# Antibody Fv variants against HigA

The target was the HTH-type transcriptional regulator and antitoxin HigA, from the Bacteroidota/Chlorobiota group.

Target sequence: MLKPIKTDEQYEGYLERIYGLMQKNLKTDSKESDELEILSILVKTYEQEYYPVEKPNPIEAIRFRLDQMGVGEVYLGKIIGGSRKSEILAGKRKLNLSQIRKISNELHISADVLVQEY

Starting Fv, numbered sequentially along each chain: VH: QVQLQQSGPRLVRPSQTLSLTCAISGDSVSNKAYSWSWIRQSPSRGLEWLGRTLYLSSLHNDYAVSVKSRITVNPDTSRNQFTLQLNSVTPEDTALYYCARAPNFFYYWANGDYYWGQGTLVTVSS VL: QSALTQPASVSGSPGQSITISCTGTSSDIGLSDYVSWYQQHPDKAPKVLLYEVSKRPSGVSSRFSGSKSGNTASLTISGLQAEDQADYHCSSFAAGNTYVFGGGTKLTVL

Predicted complex (target, then binder):
């Protein structure tokens, strides 16, 4: 009988069971396929309570987008001014609304990501 | 800020063992949220996942069927690194080898958090 | 041969949308939603674009979207831009706790 996860020991035991089931090529709607689905729900519920997904970090989003575009941090200086670039990338200075608009437009990052706390 | 630094020889003779090391900074090889993989890339075959090591309640290793008889991936917690050993190499093992950190999907908070090393070109030739 | 089938190349003009397919079997693409897409520019390591079929890591443009139906996953790039010119790779979790990659697709922006 599967139980709700209340301890890290139960959690780790369920992870080992999931790993074992994923070694197999399970058939759709089989008993073991159903078990895997239920275990995944239980594990995910526990993780969401005790290991919540962090909100996007605006600086990490900017760094990732610059790398994806194949440009360096110099390009960010072109958008927001070179004198403030290093402090902003280090998280020492917050983005203002003007900078958020420019970055959102130029790097195609949603403003919802750029306004997140960090 | 995790970084993966690869090292190892760039030329290996046929029939010998290819050995590569991936040193980790900014994380631990024993971190249960991640698995530690070796991937190679060649012009003829593209990207090819070779194997991984991961910790759950015990240490697990998984290997691609194509190399399973020749490969070993070992974590080393004391040096915070993991290694690739590929035995009995042939010129067909010539490739750009990457190490990578990938989220263990059962740890929801780590999903999407992937890091790749810089790559090491290994030539297998006499 | 690669375990997953991708077209060798695709092309599009700036502003257009393109789709790259990735076809496997019930033992990989059809097994789970652990399907990822990577972008690779010349002389660089791959970077993740999508994971779990359609989820974007922090900082990845919303122009990249993904879907899956049966044994085929798809990457769609809308509003094509010059910097999208790169190689694109799919990967999938596969039976036996392994992973497989597609052969890669070279995207040319005209």
């Amino acid at each position: 009988m599967l139980k709700p996860i209340k301890t890290d020991e139960q959690y780790e035991g369920y992870l080992e069971r999931i790993y074992g089931l994923m070694q197999k090529n399970l058939k759709t709607d089989s008993k073991e396929s159903d078990e895997l689905e239920i275990l995944s729900i239980l594990v995910k519920t526990y993780e969401q309570e005790y290991y919540p997904v962090e909100k996007p970090n605006p600086i990490e989003a900017i760094r990732f987008r610059l790398d994806q575009m194949g440009v360096g941090e110099v390009y960010l200086g072109k958008i927001i001014g070179g004198s403030r670039k290093s402090e902003i990338l280090a998280g020492k200075r917050k983005l203002n609304l003007s900078q958020i608009r420019k970055i959102s437009n130029e790097l195609h990052i949603s403003a919802d990501v750029l306004v997140q706390e960090y | 800020q995790v970084q993966l630094q690869q090292s190892g020889p760039r030329l290996v003779r046929p029939s010998q063992t290819l050995s590569l090391t991936c040193a980790i900074s900014g994380d631990s090889v024993s971190n249960k949220a991640y698995s530690w993989s070796w991937i190679r890339q060649s012009p003829s075959r593209g990207l090819e996942w070779l194997g991984r090591t991961l910790y759950l309640s015990s240490l697990h290793n998984d290997y691609a069927v194509s190399v399973k008889s020749r490969i070993t991936v070992n974590p080393d917690t004391s040096r915070n690194q993991f290694t690739l050993q590929l035995n009995s190499v042939t010129p067909e093992d010539t490739a750009l080898y990457y190490c990578a950190r990938a989220p263990n999907f059962f740890y929801y908070w780590a999903n999407g958090d992937y890091y790749w090393g810089q790559g090491t070109l290994v030539t297998v030739s006499s | 041969q690669s375990a997953l089938t991708q077209p060798a190349s695709v092309s599009g003009s700036p502003g257009q949308s393109i789709t790259i397919s990735c076809t496997g079997t019930s033992s990989d693409i059809g097994l789970s939603d652990y399907v990822s897409w990577y972008q690779q520019h010349p002389d660089k390591a791959p970077k993740v674009l999508l994971y779990e079929v359609s989820k974007r890591p922090s900082g990845v443009s919303s122009r990249f979207s993904g879907s899956k139906s049966g044994n085929t996953a798809s990457l769609t790039i809308s509003g094509l831009q010059a910097e999208d010119q790169a190689d694109y790779h799919c990967s999938s979790f596969a039976a036996g706790n392994t992973y497989v990659f597609g052969g890669g697709t070279k995207l040319t922006v005209l």

All structures and binding outcomes here were computed predictions, and none was measured in an experiment.

1. The first candidate had leucine in place of heavy Tyr107, a CDR-H3 residue whose ring lay against target Tyr11 and Leu15. It came out level in the prediction, and the starting design remained the running best. The leucine rested on target Glu47 instead, while new contacts appeared elsewhere, including heavy Leu56 against target Leu15 and a salt bridge from light Lys44 to target Asp67. These gains may have offset the loss of the ring.

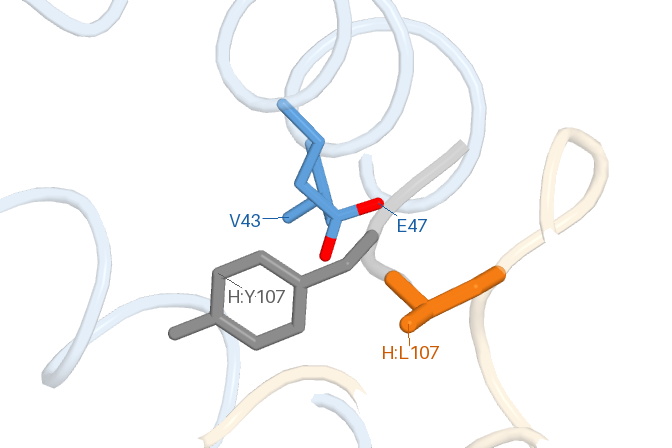
Leucine (orange) in place of heavy Tyr107 (gray), with target Val43 and Glu47 (blue) and the old binder laid onto the new pose. Only one of the repeated predictions is pictured each time, with dashes for its possible hydrogen bonds; the description keeps to bonds found in a majority of the models.

2. This candidate had isoleucine in place of heavy Tyr107, again removing the ring from target Tyr11 and Leu15. It came out ahead in the prediction and became the running best. Unlike leucine, isoleucine stayed on target Leu15, although heavy Phe106 lost its contact with target Met22. Branching close to the backbone may have fitted this helical surface better than leucine's shape did, but the contacts did not explain the advantage over tyrosine.

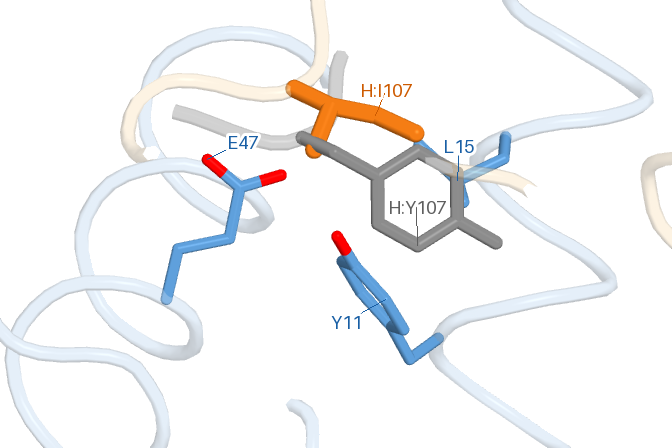
Isoleucine in place of heavy Tyr107, with target Tyr11, Leu15 and Glu47.

3. Two edits came together: proline in place of heavy Tyr108 in CDR-H3, and phenylalanine in place of light Ser58 in CDR-L2. The tyrosine had leaned on target Lys44 and Glu47, with a backbone hydrogen bond to the latter, and the serine had touched target Pro56. The pair was predicted to make little difference and was not kept. Proline met target Val53 instead, and phenylalanine covered target Lys55 and Pro56. Heavy Ile107 also reached target Tyr51, while light Glu83 left target Met69. The contacts gained and lost probably about cancelled.

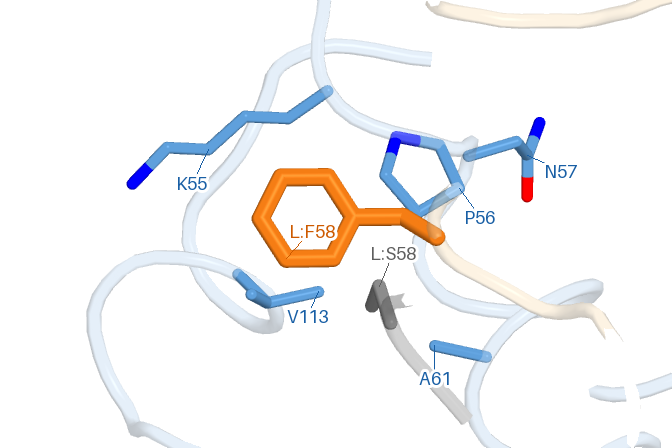
Phenylalanine in place of light Ser58, with target Lys55, Pro56, Asn57, Ala61 and Val113.

4. Aspartate went in place of heavy Ser57, a CDR-H2 residue that sat against target Glu16 and hydrogen-bonded to it through both backbone and side chain. The edit was predicted to be harmful and was dropped. Aspartate retained the backbone bond but lost the one made by the hydroxyl, and it brought a negative charge close to target Glu12 and Glu16. Repulsion from this acidic face of the helix was the likely cost.

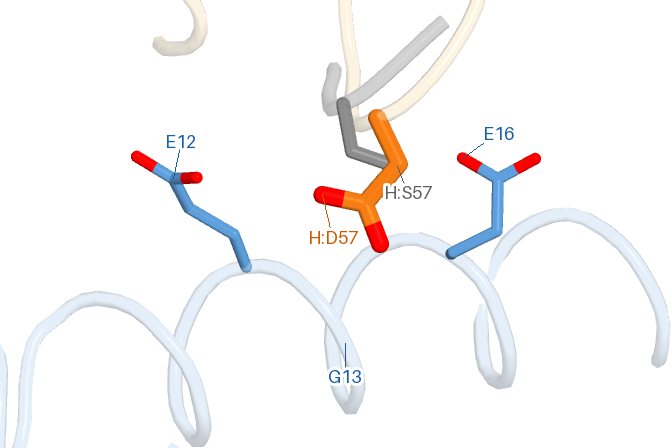
Aspartate in place of heavy Ser57, with target Glu12, Gly13 and Glu16.

5. Phenylalanine in place of light Ser58, the neighbour of target Pro56, was tried alone. The prediction put it about even with the running best, which stayed as it was. The ring spread across target Pro56, Glu60 and Ala61. Since the wider contact brought no clear benefit, this patch probably contributed little to the predicted binding.

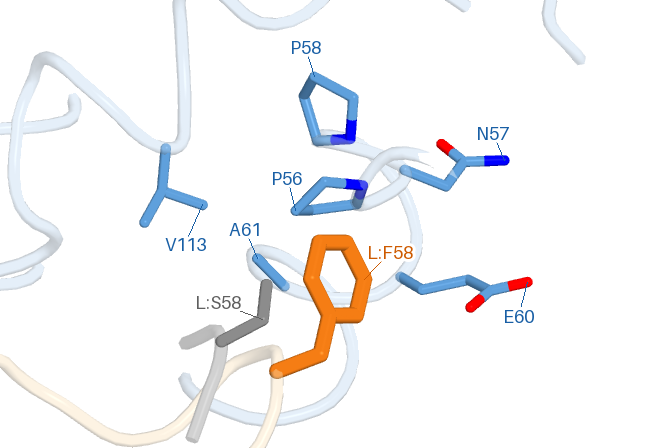
Phenylalanine in place of light Ser58, with target residues including Pro56, Glu60 and Ala61.

6. The next candidate had glutamate in place of heavy His60, which hydrogen-bonded to target Glu16 and lay against target Tyr19. It came out behind in the prediction, so histidine stayed. Glutamate still touched target Tyr19 but made no bond to target Glu16. Its CDR-H2 neighbours suffered too: heavy Ser57 no longer nestled against that residue, and heavy Ser58 lost both hydrogen bonds to it. The added negative charge probably repelled target Glu16 and loosened the polar cluster around it.

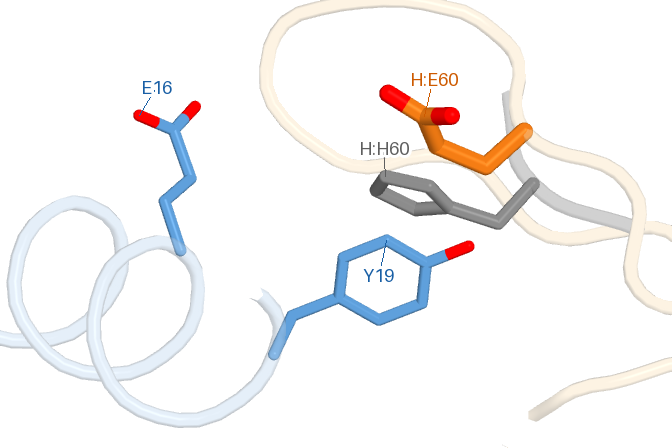
Glutamate in place of heavy His60, with target Glu16 and Tyr19.

7. Glutamine went in place of heavy Phe105, a CDR-H3 residue resting on target Met22. The edit was predicted to be harmless but no improvement, and the running best was unchanged. Glutamine had no lasting contact with the target, while heavy Phe106 regained its place on target Met22. One ring apparently stood in for the other, keeping the methionine covered.

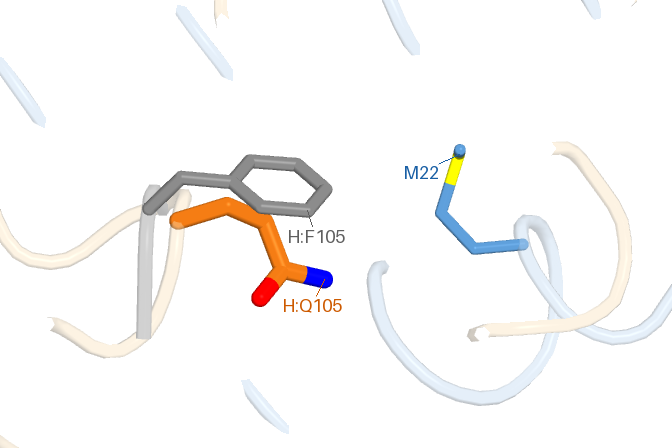
Glutamine in place of heavy Phe105, with target Met22.

8. This candidate combined tyrosine in place of heavy Ile107 with proline in place of heavy Tyr108. The isoleucine had touched target Leu15, and heavy Tyr108 had met target Lys44 and Glu47, bonding to the glutamate through its backbone. In the prediction the pair fell behind the running best, and it was set aside. The restored tyrosine only grazed target Glu47, and proline found no consistent partner. This stretch of CDR-H3 seemed to have lost its hold on both patches, although each edit's share of the loss was unclear.

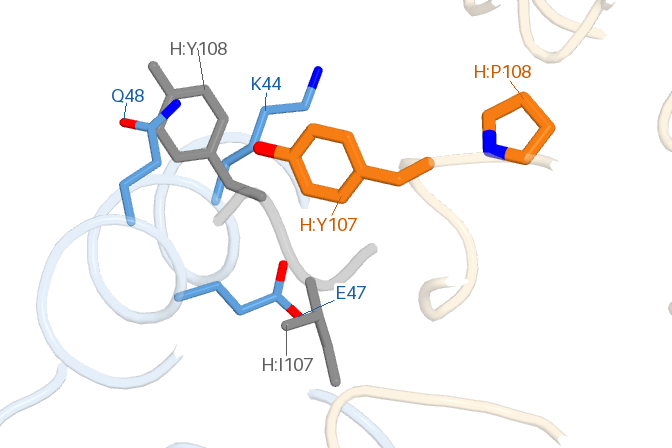
Tyrosine in place of heavy Ile107 and proline in place of heavy Tyr108, with target Lys44, Glu47 and Gln48 and the old binder laid onto the new pose.

9. Glutamine in place of heavy Phe105 was paired with tyrosine in place of heavy Ile107. The old residues had touched target Met22 and Leu15, respectively. Together the edits were predicted to be helpful, and this candidate became the running best. Glutamine merely brushed target Met22, but tyrosine lay along target Tyr11, Glu12 and Leu15 and hydrogen-bonded to that glutamate. Glutamine alone had changed little in candidate 7, and tyrosine had trailed isoleucine while heavy Phe105 was present. The positions therefore seemed coupled, perhaps because removing the phenylalanine let the loop seat the tyrosine better.

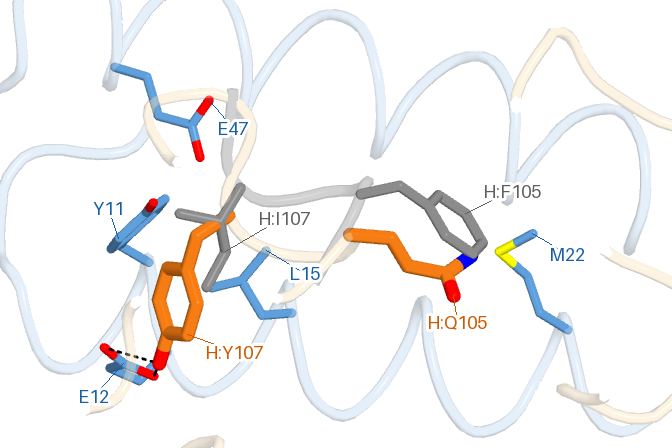
Tyrosine in place of heavy Ile107 and glutamine in place of heavy Phe105, with target Tyr11, Glu12, Leu15, Met22 and Glu47.

10. The edits here were glycine in place of heavy His60 and serine in place of heavy Phe106. The histidine had bonded to target Glu16 and touched target Tyr19, while the phenylalanine had covered target Ile18, Tyr19 and Met22. The candidate came out far behind in the prediction and was discarded. It could not be placed reliably on the target, so no new contacts could be read. Losing two rings probably stripped away much of the packing on this helix, and glycine may have made CDR-H2 floppier, but neither edit was tested alone.

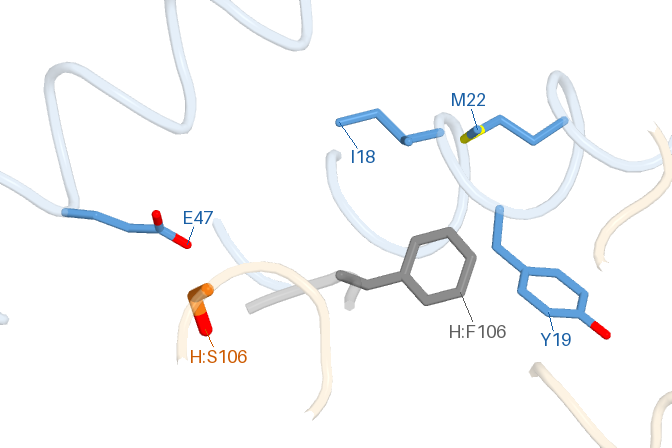
Serine in place of heavy Phe106, with target Ile18, Tyr19, Met22 and Glu47 and the variant laid onto the earlier design's pose.

11. Proline in place of heavy Tyr108 was tried by itself. In the running best, the tyrosine touched target Val43, Lys44 and Glu47 and made a backbone hydrogen bond to the last of these. The prediction was essentially unchanged, and the edit was not adopted. Proline kept only a contact with target Glu47, without the bond, as expected for a residue with no backbone NH. Either the lost contacts mattered little or a stiffer loop compensated for them.

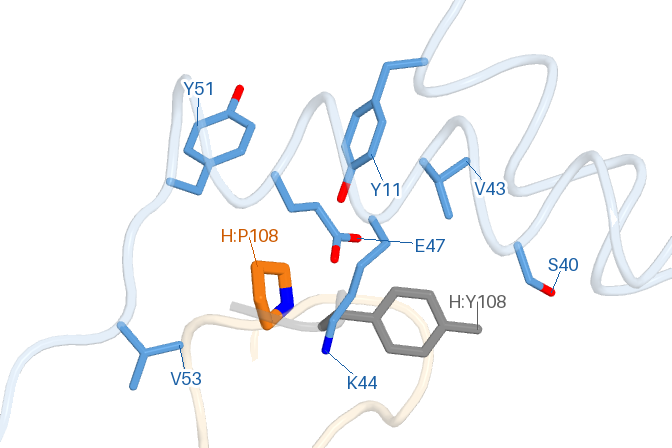
Proline in place of heavy Tyr108, with target residues including Val43, Lys44 and Glu47.

12. Alanine went in place of heavy Lys32, the CDR-H1 residue that formed a salt bridge with target Glu12. This was predicted to be harmful, and lysine was retained. Alanine, short and uncharged, made no stable contact with the target. The missing charge pair was the likeliest cause, consistent with this acidic helix's poor tolerance of negative side chains in candidates 4 and 6.

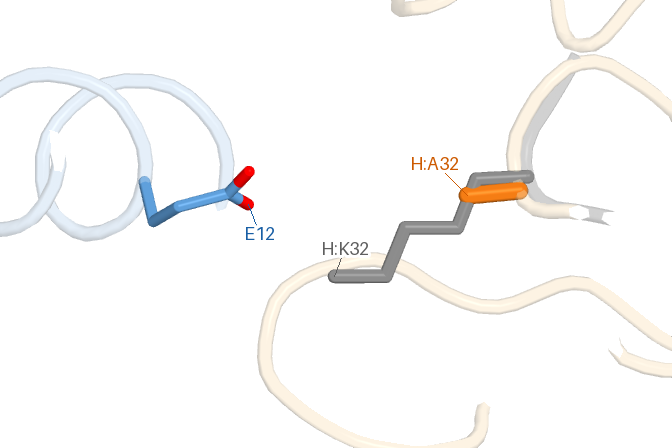
Alanine in place of heavy Lys32, with target Glu12.

13. This candidate had tyrosine in place of light Leu31, a CDR-L1 residue with no regular target contact. It came out neither ahead nor behind in the prediction and was not carried forward. Tyrosine hydrogen-bonded to the backbone of target Lys24, light Ala95 met target Asn25, and light Asn97 made a backbone-to-backbone bond with target Met22. The new bonds may have done little more than replace bonds to water.

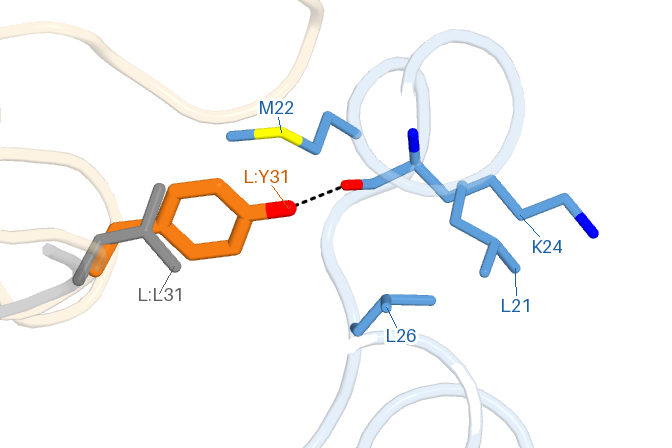
Tyrosine in place of light Leu31, with target Leu21, Met22, Lys24 and Leu26.

14. Serine went in place of heavy Asn31, a CDR-H1 residue that had no lasting contact with the target. The prediction placed this candidate ahead, making it the running best. Serine did not engage the target either, and the only new feature was heavy Asp113 approaching target Glu60, a normally unfavourable meeting of like charges. The contacts did not explain the gain. An indirect effect on the loop carrying heavy Lys32 was one possibility.

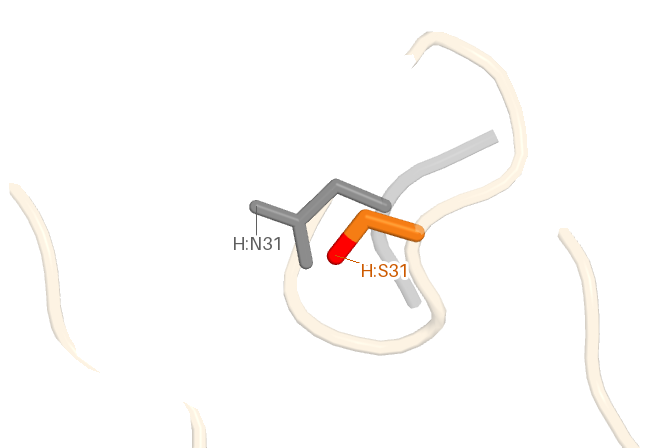
Serine in place of heavy Asn31, with no target residue near enough to be drawn.

15. Proline in place of heavy Tyr108 was tried on the running best that now included heavy Ser31. The tyrosine had rested on target Lys44 and Glu47, with its backbone bonded to the glutamate. The edit was predicted to be helpful and joined the running best. Proline touched only target Glu47, and heavy Asp113 was no longer close to target Glu60. A reshaped CDR-H3 may have relieved that repulsion. This would fit the neutral result in candidate 11, which came before the two charges had drawn together.

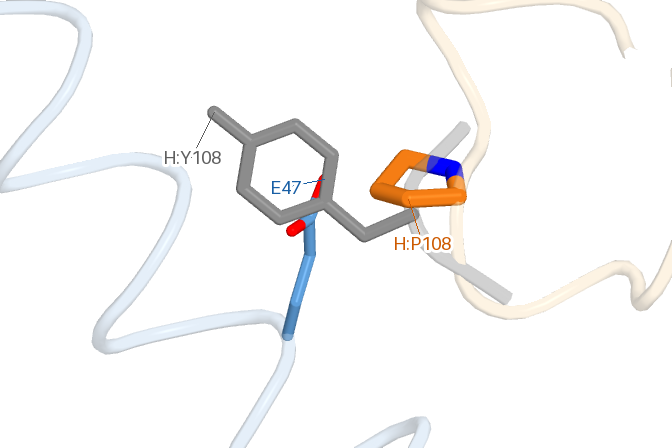
Proline in place of heavy Tyr108, with target Glu47 and the old binder laid onto the new pose.

16. This candidate had lysine in place of heavy Tyr107 and methionine in place of heavy Asn111. The tyrosine had lain along target Tyr11, Glu12 and Leu15, bonding to the glutamate, while the asparagine had only skimmed target Val53. The pair came out far behind in the prediction and was rejected. Lysine scarcely reached target Glu47, methionine had no steady partner, and heavy Pro108 lost its contact with target Glu47. Removal of the well-seated tyrosine was a plausible cause, though the two edits were never separated.

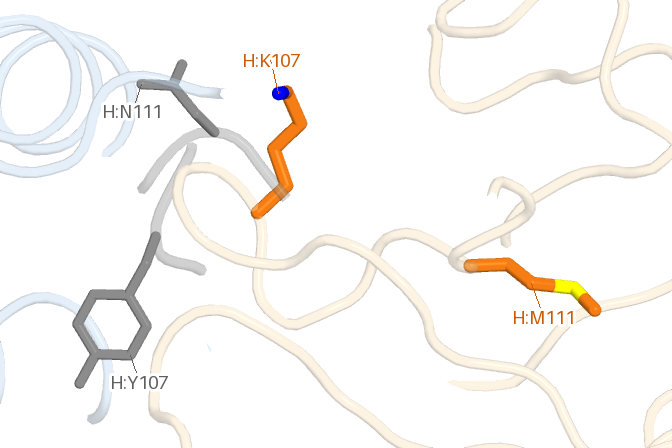
Lysine in place of heavy Tyr107 and methionine in place of heavy Asn111, with the old binder laid onto the new pose and no target residue near enough to be drawn.

The best design overall was candidate 15, with serine in place of heavy Asn31, glutamine in place of heavy Phe105 and proline in place of heavy Tyr108. It came out far ahead of the start in the prediction, and its interface was modelled with moderate confidence.

Final Fv: VH: QVQLQQSGPRLVRPSQTLSLTCAISGDSVSSKAYSWSWIRQSPSRGLEWLGRTLYLSSLHNDYAVSVKSRITVNPDTSRNQFTLQLNSVTPEDTALYYCARAPNQFYPWANGDYYWGQGTLVTVSS VL: QSALTQPASVSGSPGQSITISCTGTSSDIGLSDYVSWYQQHPDKAPKVLLYEVSKRPSGVSSRFSGSKSGNTASLTISGLQAEDQADYHCSSFAAGNTYVFGGGTKLTVL

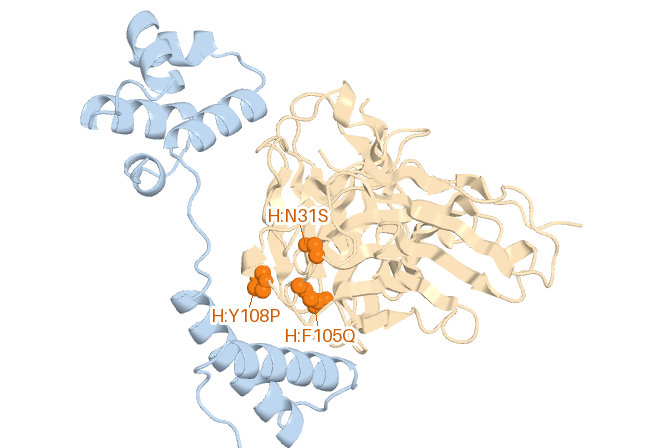
The whole final complex, with the target pale blue, the binder pale orange and the side chains that differ from the start as orange spheres.

The predictions favoured a binder that matched both the acidic and the hydrophobic parts of the target's helical surface from Tyr11 to Gln23. The acidic part called for a positive side chain at heavy position 32, facing target Glu12, and hydrogen-bond donors around target Glu16, supplied by heavy Ser57, Ser58 and His60. The hydrophobic part was covered by rings, with heavy Phe106 on target Ile18, Tyr19 and Met22 and heavy Tyr107 on target Tyr11 and Leu15. Tyrosine was preferred there alongside heavy Gln105, and isoleucine alongside heavy Phe105. Heavy Asp62 and Trp109 and light Phe93, Gly96 and Asn97 completed the modelled interface but were never varied.

Around this core, the predictions favoured serine at heavy position 31 and, once that was present, proline at heavy position 108, while extra aromatic contacts from light positions 31 and 58 brought no clear gain. They argued against acidic side chains near target Glu12 and Glu16, against giving up the salt bridge from heavy Lys32, and against combinations of edits that put polar, non-aromatic residues at heavy position 106 or 107.